# Minibinder design against a Rathayibacter cupin domain protein

The target is a cupin domain-containing protein from an unclassified Rathayibacter, possibly just one domain of it.

Target sequence: MAGGPGRRTEAYLFTAQPGQSDDVDFVHQGEEFVFVTEGTAMLTYADGASHTVSAGESITIETSRPHRWSVPADAGGAARYLLVTTPPGAPAG

Starting binder: MPPVLVLYSATVIAKQPGGPPIEVTALRLELVYDVSPEARRRHNERARRRARAMLRRRGYIVLN

This is the structural model for those sequences.
Amino acid sequence: MAGGPGRRTEAYLFTAQPGQSDDVDFVHQGEEFVFVTEGTAMLTYADGASHTVSAGESITIETSRPHRWSVPADAGGAARYLLVTTPPGAPAG
Amino acid sequence: MPPVLVLYSATVIAKQPGGPPIEVTALRLELVYDVSPEARRRHNERARRRARAMLRRRGYIVLN
């Protein structure tokens, strides 16, 4: 496999409670994929548009659009979701 | 000798100001030659650093 300076995707498993939210609009170059395994997550763009992603569903977004991930305050329980993203910044070495 | 596929992970706890903690587990799947406990610790710490940075960019206060 070629070993040039490629981007590495990062994977994070979030466990968050109803009412939790990213605290600022997040923006970076790249794409972000979210797959919800339990509960419901909500994607909110800075312009107010929002989308709900429930267990078993996924969405891929362009991360250059300022956005936040949250769990609806009226959700019935915790949300668990896998967030796969391209990191901002330089690769290692 | 062929490399080995290893899953590395680290769990970070963070919160919004005034809010309860959230839990985030960073996952890294790597092909590596060195499978020693020391190498595992290094890879897990790298995963932790990346998770901490990611959470700070999203406005969280990192607790560990």
């Amino acid at each position: 496999m070629a070993g040039g300076p490629g981007r590495r995707t990062e994977a994070y498993l979030f466990t968050a409670q109803p009412g939790q939210s990213d605290d600022v609009d997040f923006v970076h170059q790249g794409e972000e994929f979210v797959f919800v395994t339990e509960g419901t997550a909500m994607l909110t763009y800075a312009d107010g548009a929002s989308h709900t992603v429930s267990a078993g569903e996924s969405i891929t977004i362009e991360t250059s659009r300022p956005h936040r991930w949250s769990v609806p305050a009226d959700a019935g329980g915790a949300a668990r979701y896998l967030l796969v993203t391209t990191p901002p910044g330089a690769p290692a070495g | 000798m062929p490399p080995v596929l290893v899953l590395y992970s680290a769990t970070v706890i963070a919160k919004q100001p005034g809010g309860p903690p959230i839990e985030v587990t960073a996952l890294r799947l790597e092909l590596v030659y060195d499978v020693s406990p020391e190498a595992r610790r290094r890879h897990n710490e790298r995963a932790r650093r990346r998770a901490r940075a990611m959470l700070r960019r999203r406005g969280y206060i990192v607790l560990n």

All structures and effects here are computed rather than measured, with each outcome drawn from comparing predicted interfaces.

## The helix end and second strand

The first candidate changes binder E to F at position 30, on the second strand, and R to H at position 58, on the first helix. The predicted hold on the target is neither tighter nor looser. R58 forms salt bridges with target D22 and E32, makes backbone hydrogen bonds with D23 and V24, and touches F26 and L83. H58 keeps only F26. Meanwhile, F30 reaches target R7, where E30 has no steady partner, and the pose shifts. Gains may offset losses, but the starting binder remains the parent sequence, the best design so far.

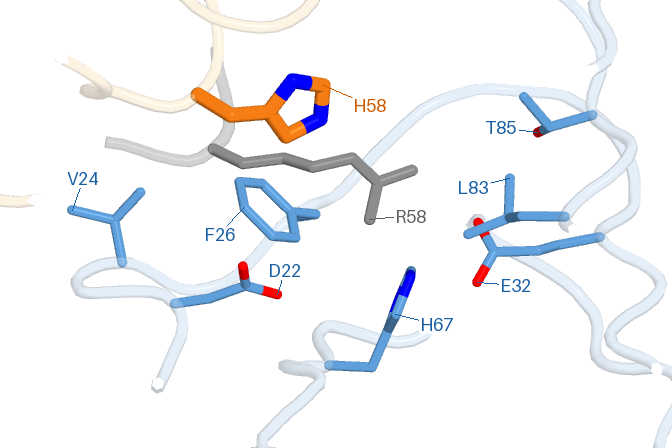
R to H at binder position 58 near target D22, F26 and E32, with the old side chain gray, the new one orange and target residues blue. Here and below, any dashes link polar atoms that lie close in one sampled model; only those that persist from model to model count as bonds in the text.

## The loop leading into the strand

Next is Q to V at binder position 16, and the predicted call is enhanced binding. Q16 lies against target S21 and hydrogen bonds to its backbone, whereas V16 rests against target D23. Binder P20 also loses a backbone hydrogen bond to target Q20. A compact, branched side chain may suit this loop better, though the contacts alone don't explain the gain. This becomes the parent sequence.

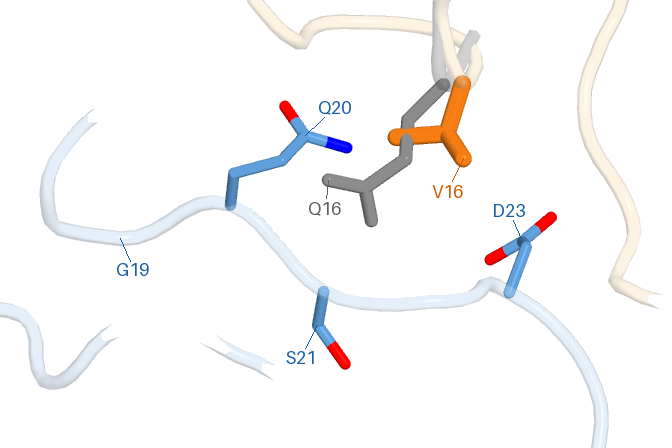
Q to V at binder position 16, with target S21 and D23.

With P to I at position 21 and I to L at position 22, predicted binding is improved. Binder L22, on the strand, covers the same target F14, A16 and Q20 as I22. In the loop, I21 grazes target T15 and Q17, where proline has no steady contact, and binder P20 now meets target G19. Removing proline could ease entry into the strand, or leucine could fit better. Neither is tested alone, and both are carried forward.

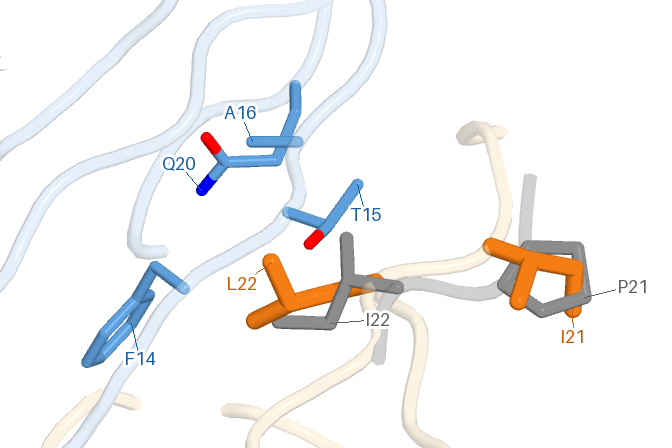
P to I at binder position 21 and I to L at 22, with target F14, T15, A16 and Q20.

## The helix and strand around target Y12 and F14

Relative to the parent sequence, R to K at position 50 plus A to R at position 51 sharply lowers predicted affinity. The model cannot place this candidate with confidence. In the parent's helix, R50 lies against target E10 and A51 against target Y12. Lysine keeps the charge at 50, so I suspect that a long, charged arginine at 51 crowds the aromatic ring, but the pair doesn't isolate that.

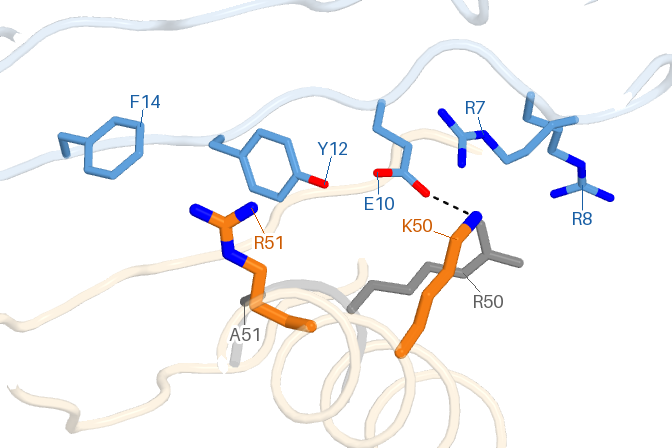
R to K at binder position 50 and A to R at 51, with target R8, E10 and Y12.

Per the model, L to P at position 22 probably lowers affinity a great deal. Binder P22 still touches target A16 and Q20 but no longer reaches F14, and binder P20 loses target Q17. Proline has less reach, lacks a backbone NH and fits poorly in strands, so it likely costs both hydrophobic cover and strand geometry. L22 stays.

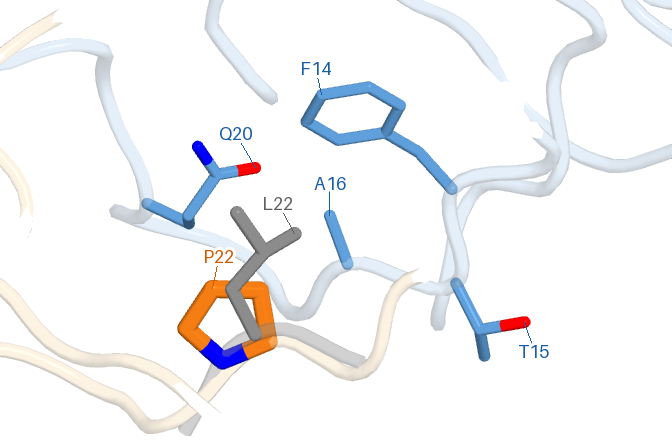
L to P at binder position 22, with target F14, A16 and Q20.

The next replacement is A to L at position 26, and the predicted hold is looser. Both residues touch target Y12 from the binder's strand. With leucine, however, binder A51 loses Y12 and L55 loses target F14. The extra bulk seems to push the helix away from the aromatic surface it shares with the strand. The parent keeps alanine.

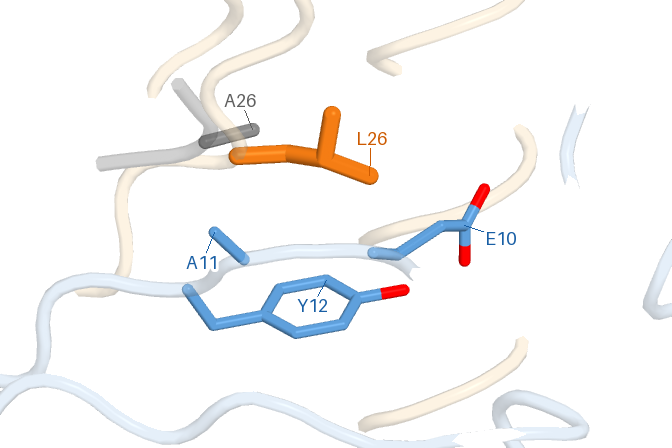
A to L at binder position 26, with target E10, A11 and Y12.

## The charged flanks

Taking R to H at position 58 by itself, the predicted call is essentially no effect on binding. The salt bridges to target D22 and E32 disappear, as do the backbone bonds to D23 and V24. Binder H58 stays on target F26 and gains a hydrogen bond to H28, while binder M54 and L55 slip off target F14. The new contact may compensate, or exposed salt bridges may contribute less than they appear to. R58 is retained.

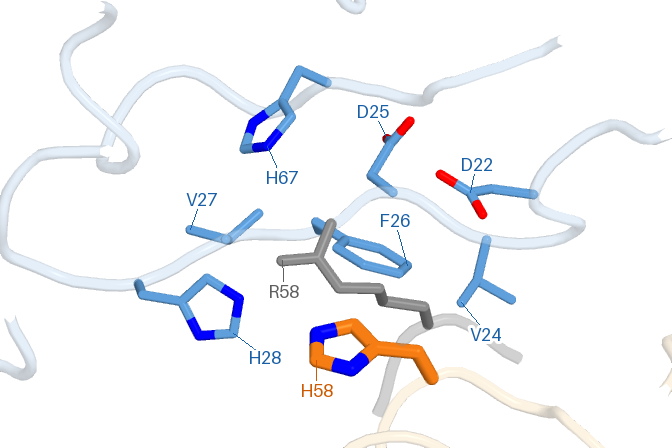
R to H at binder position 58, with target D22, F26 and H28.

Predicted binding with E to Q at position 30 is preserved. In the current parent, binder E30 forms a salt bridge with target R8, while neutral Q30 finds no steady partner. That charge pair looks dispensable, perhaps because water competes for it. The parent is unchanged.

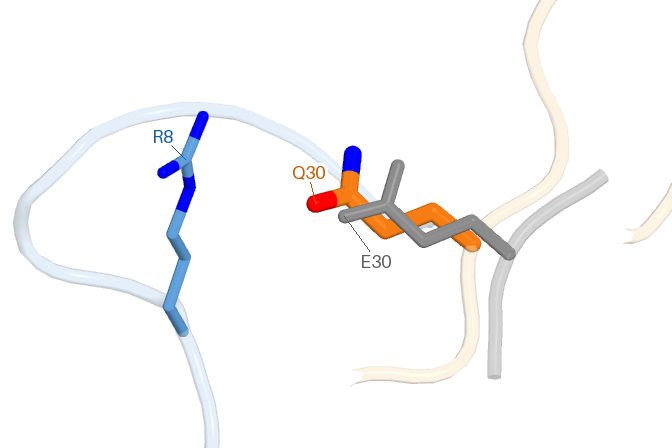
E to Q at binder position 30, with target R8.

## The strand pairing

Against the parent sequence, combining E to V at position 23, V to M at position 24 and M to S at position 54 greatly lowers predicted affinity. No reliable binding pose emerges. In the parent, E23 pairs its backbone with target T15, while V24 and the helix's M54 both cover target Y12 and F14. A longer residue at 24 and a small polar one at 54 could spoil that shared packing, though no single replacement can be blamed.

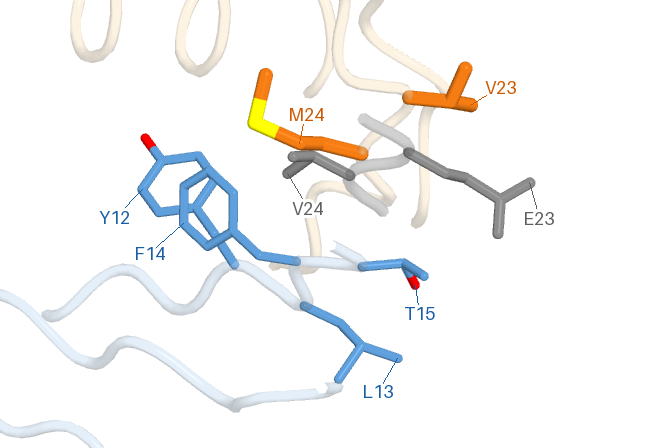
E to V at binder position 23 and V to M at 24, with target Y12, F14 and T15.

According to the model, a candidate with P to N at position 20, E to N at position 23 and L to H at position 27 probably loses much of its affinity. Its placement on the target is again uncertain. The parent's P20 nestles against target Q17, G19 and Q20, while E23 and L27 make backbone hydrogen bonds to target T15 and A11. Those bonds need no particular side chain, but they do need a strand, which asparagine tends to disfavor. Losing proline may also loosen the loop. All three are dropped.

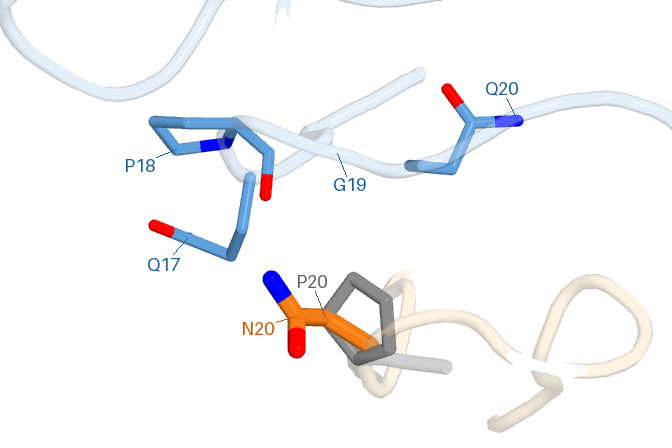
P to N at binder position 20, laid onto the parent's pose, with target Q17, P18, G19 and Q20.

## Around the target's Q17 to D22 loop

This candidate changes G to Q at position 19, A to L at position 47 and Y to H at position 60. The predicted hold is tighter. Binder G19 has no steady contact, but Q19 lies against target Q20 and S21 and hydrogen bonds to the S21 backbone. Binder H60 keeps a hydrogen bond to target D22 while giving up tyrosine's other contacts with D22 and Q20. Position 47, in the helix, has no steady target contact either way. The new loop contact is a plausible contributor, but the credit belongs to the set, and all three enter the parent sequence.

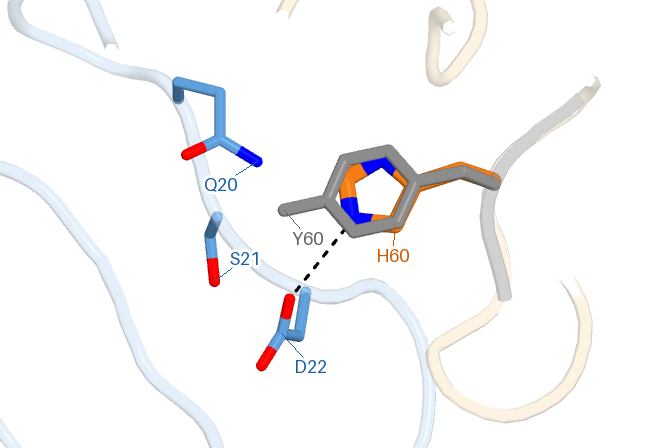
Y to H at binder position 60, with target Q20, S21 and D22.

For Q to K at position 19, the predicted call is no real change in binding. Binder K19 touches target S21 but loses the hydrogen bond and the Q20 contact. Binder P20 settles against target G19 and Q20 instead. The loop seems able to trade contacts, so glutamine's hydrogen bond looks optional. Q19 stays.

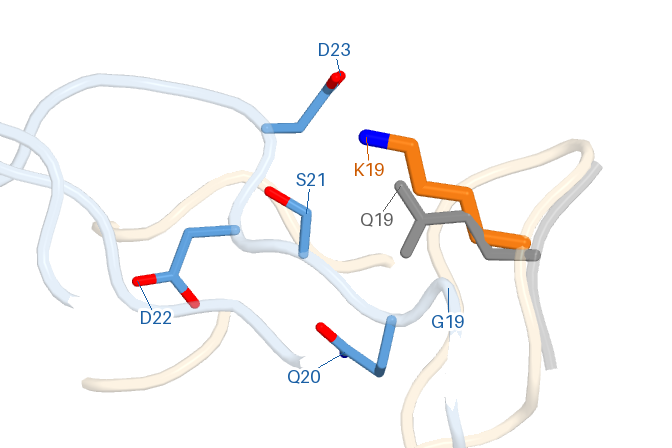
Q to K at binder position 19, with target Q20 and S21.

## The strand and its neighbors

With L to V at position 22, predicted binding is maintained. Binder V22 reaches the same target F14, A16 and Q20. Isoleucine, leucine and valine all cover this patch, which suggests that branched hydrophobic character matters more than exact size. The parent keeps L22.

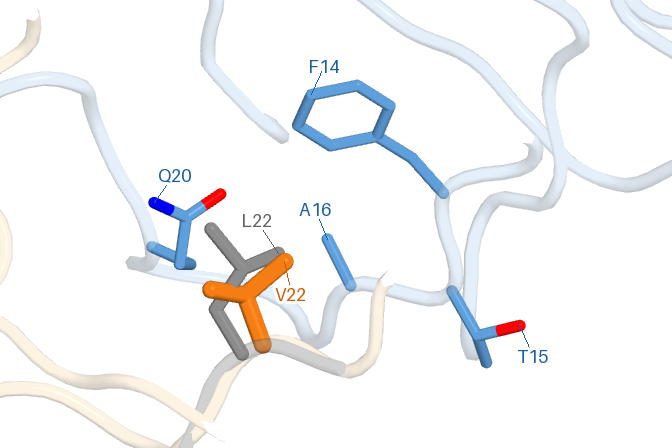
L to V at binder position 22, with target F14, A16 and Q20.

With the parent as the baseline, Q to S at position 19 plus A to Y at position 26 lowers predicted affinity steeply. Binder S19 still hydrogen bonds to the backbone of target S21. Binder Y26 touches target Y12 and even adds a hydrogen bond to E10, but binder A51 loses Y12, just as it does with leucine at 26. That repetition points to crowding at 26, although serine may contribute too. Neither is kept.

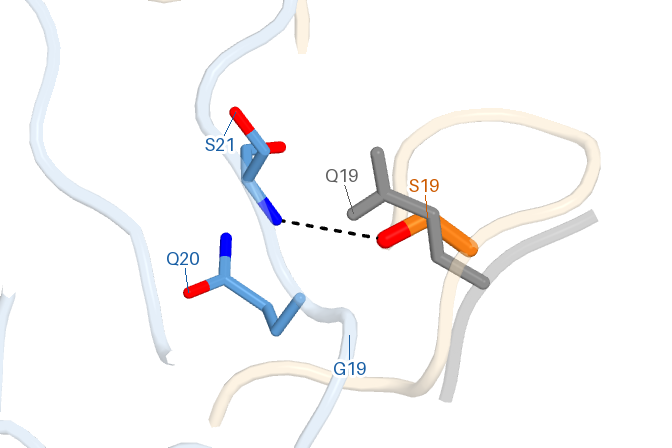
Q to S at binder position 19, with target G19, Q20 and S21.

Per the model, L to I at position 27 probably leaves affinity unaltered. Binder I27 keeps the backbone hydrogen bond with target A11 and adds some packing against it. The backbone presumably does most of the work here, and L27 remains.

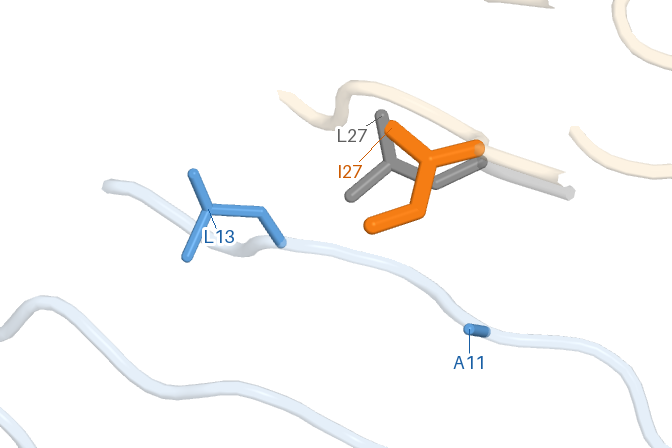
L to I at binder position 27, with target A11 and L13.

## The loops and helix face

Here the replacements are Q to H at position 19, P to N at position 20 and A to L at position 51. The predicted hold is much looser. Binder H19 retains the bond to target S21, and N20 keeps target Q17 while adding a hydrogen bond to the P18 backbone. Binder L51 still touches target Y12, but M54 loses target F14. Bulk at 51 may lift the helix, or N20 may relax the loop. Each echoes an earlier setback, but neither is isolated, and the parent stands.

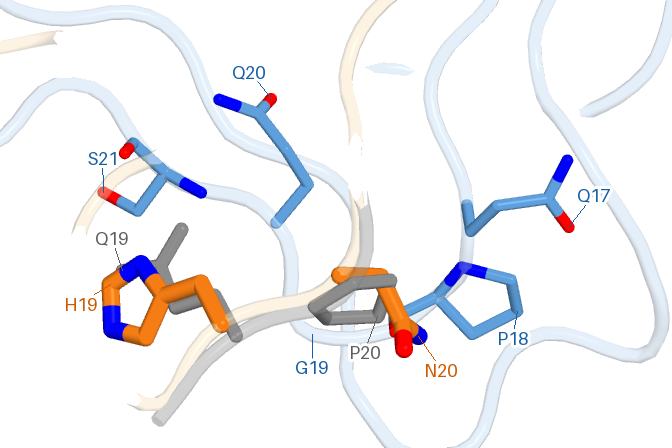
Q to H at binder position 19 and P to N at 20, with target Q17, P18 and S21.

For R to W at position 58 with H to K at position 60, the predicted call is reduced binding. Binder W58 lies against target Y12, F14 and F26, giving up arginine's salt bridges and backbone bonds. Binder K60 makes a salt bridge with target D22, and farther away binder R28 loses its bond to the target T9 backbone. Since histidine is tolerated at 58, lost charge alone is an unlikely explanation. Tryptophan's bulk or the lysine may be responsible, and neither is adopted.

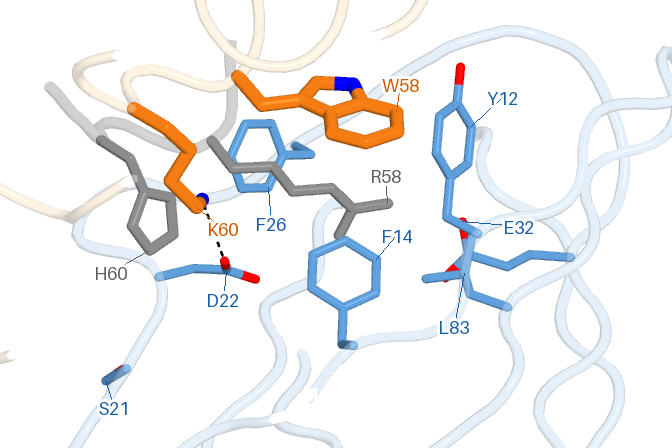
R to W at binder position 58 and H to K at 60, with target Y12, F14, D22 and F26.

With L to S at position 22 and V to L at position 24, predicted binding is severely impaired. Binder S22 only brushes target T15 and Q20, leaving F14 and A16, while L24 still covers target Y12 and F14. Losing F14 from position 22 recalls the proline result, though the larger residue at 24 may also hurt. Both are dropped.

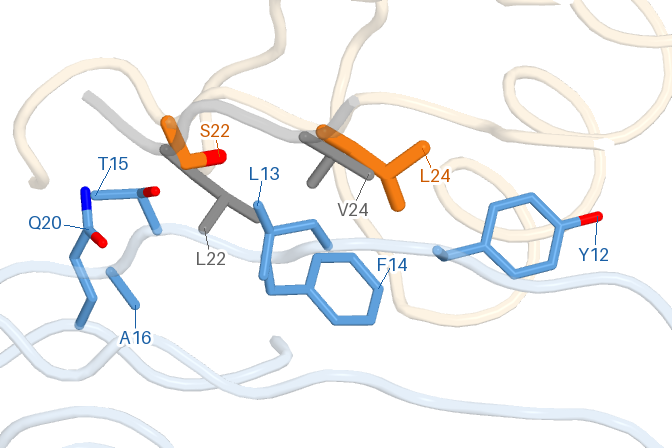
L to S at binder position 22 and V to L at 24, with target Y12, F14, A16 and Q20.

## The resulting interface

The best design carries V16, Q19, I21, L22, L47 and H60. It is predicted to bind far better than the starting binder, with a confidently modelled interface.

Final sequence: MPPVLVLYSATVIAKVPGQPILEVTALRLELVYDVSPEARRRHNERLRRRARAMLRRRGHIVLN

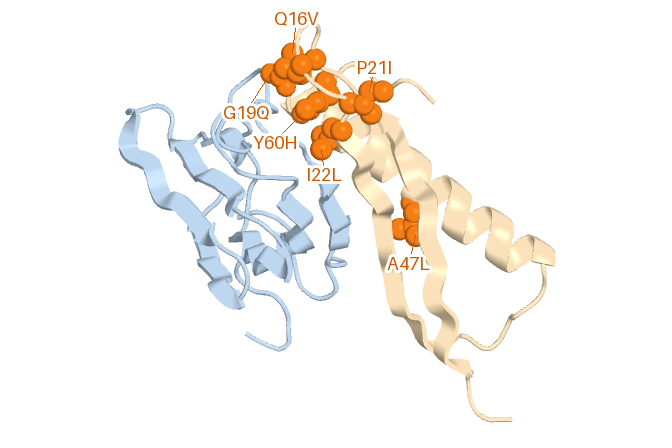
The whole final complex, with the target pale blue, the binder pale orange and side chains that differ from the start as orange spheres.

The predictions favor a binder strand whose backbone pairs with target T15, L13 and A11 through positions 23, 25 and 27. Beside it, target Y12 and F14 want close hydrophobic cover: a branched aliphatic residue at binder 22, V24 and a small A26 from the strand, and A51, M54 and L55 from the helix.

In the binder's loops, the predictions favor valine over glutamine at 16, and the best design pairs Q19 and P20 with H60 along the target's Q17 to D22 stretch. The flanks are more forgiving, accepting Q or K at 19, E or Q at 30, and R or H at 58.

Avoid proline at 22 and bulk at 26. Be wary of serine at 22 or 54, larger residues at 24 or 51, asparagine at 20 and tryptophan at 58, though these fare poorly only as parts of combinations. Above all, the predictions favor keeping strand and helix seated together on target Y12 and F14 over adding polar contacts at the edges.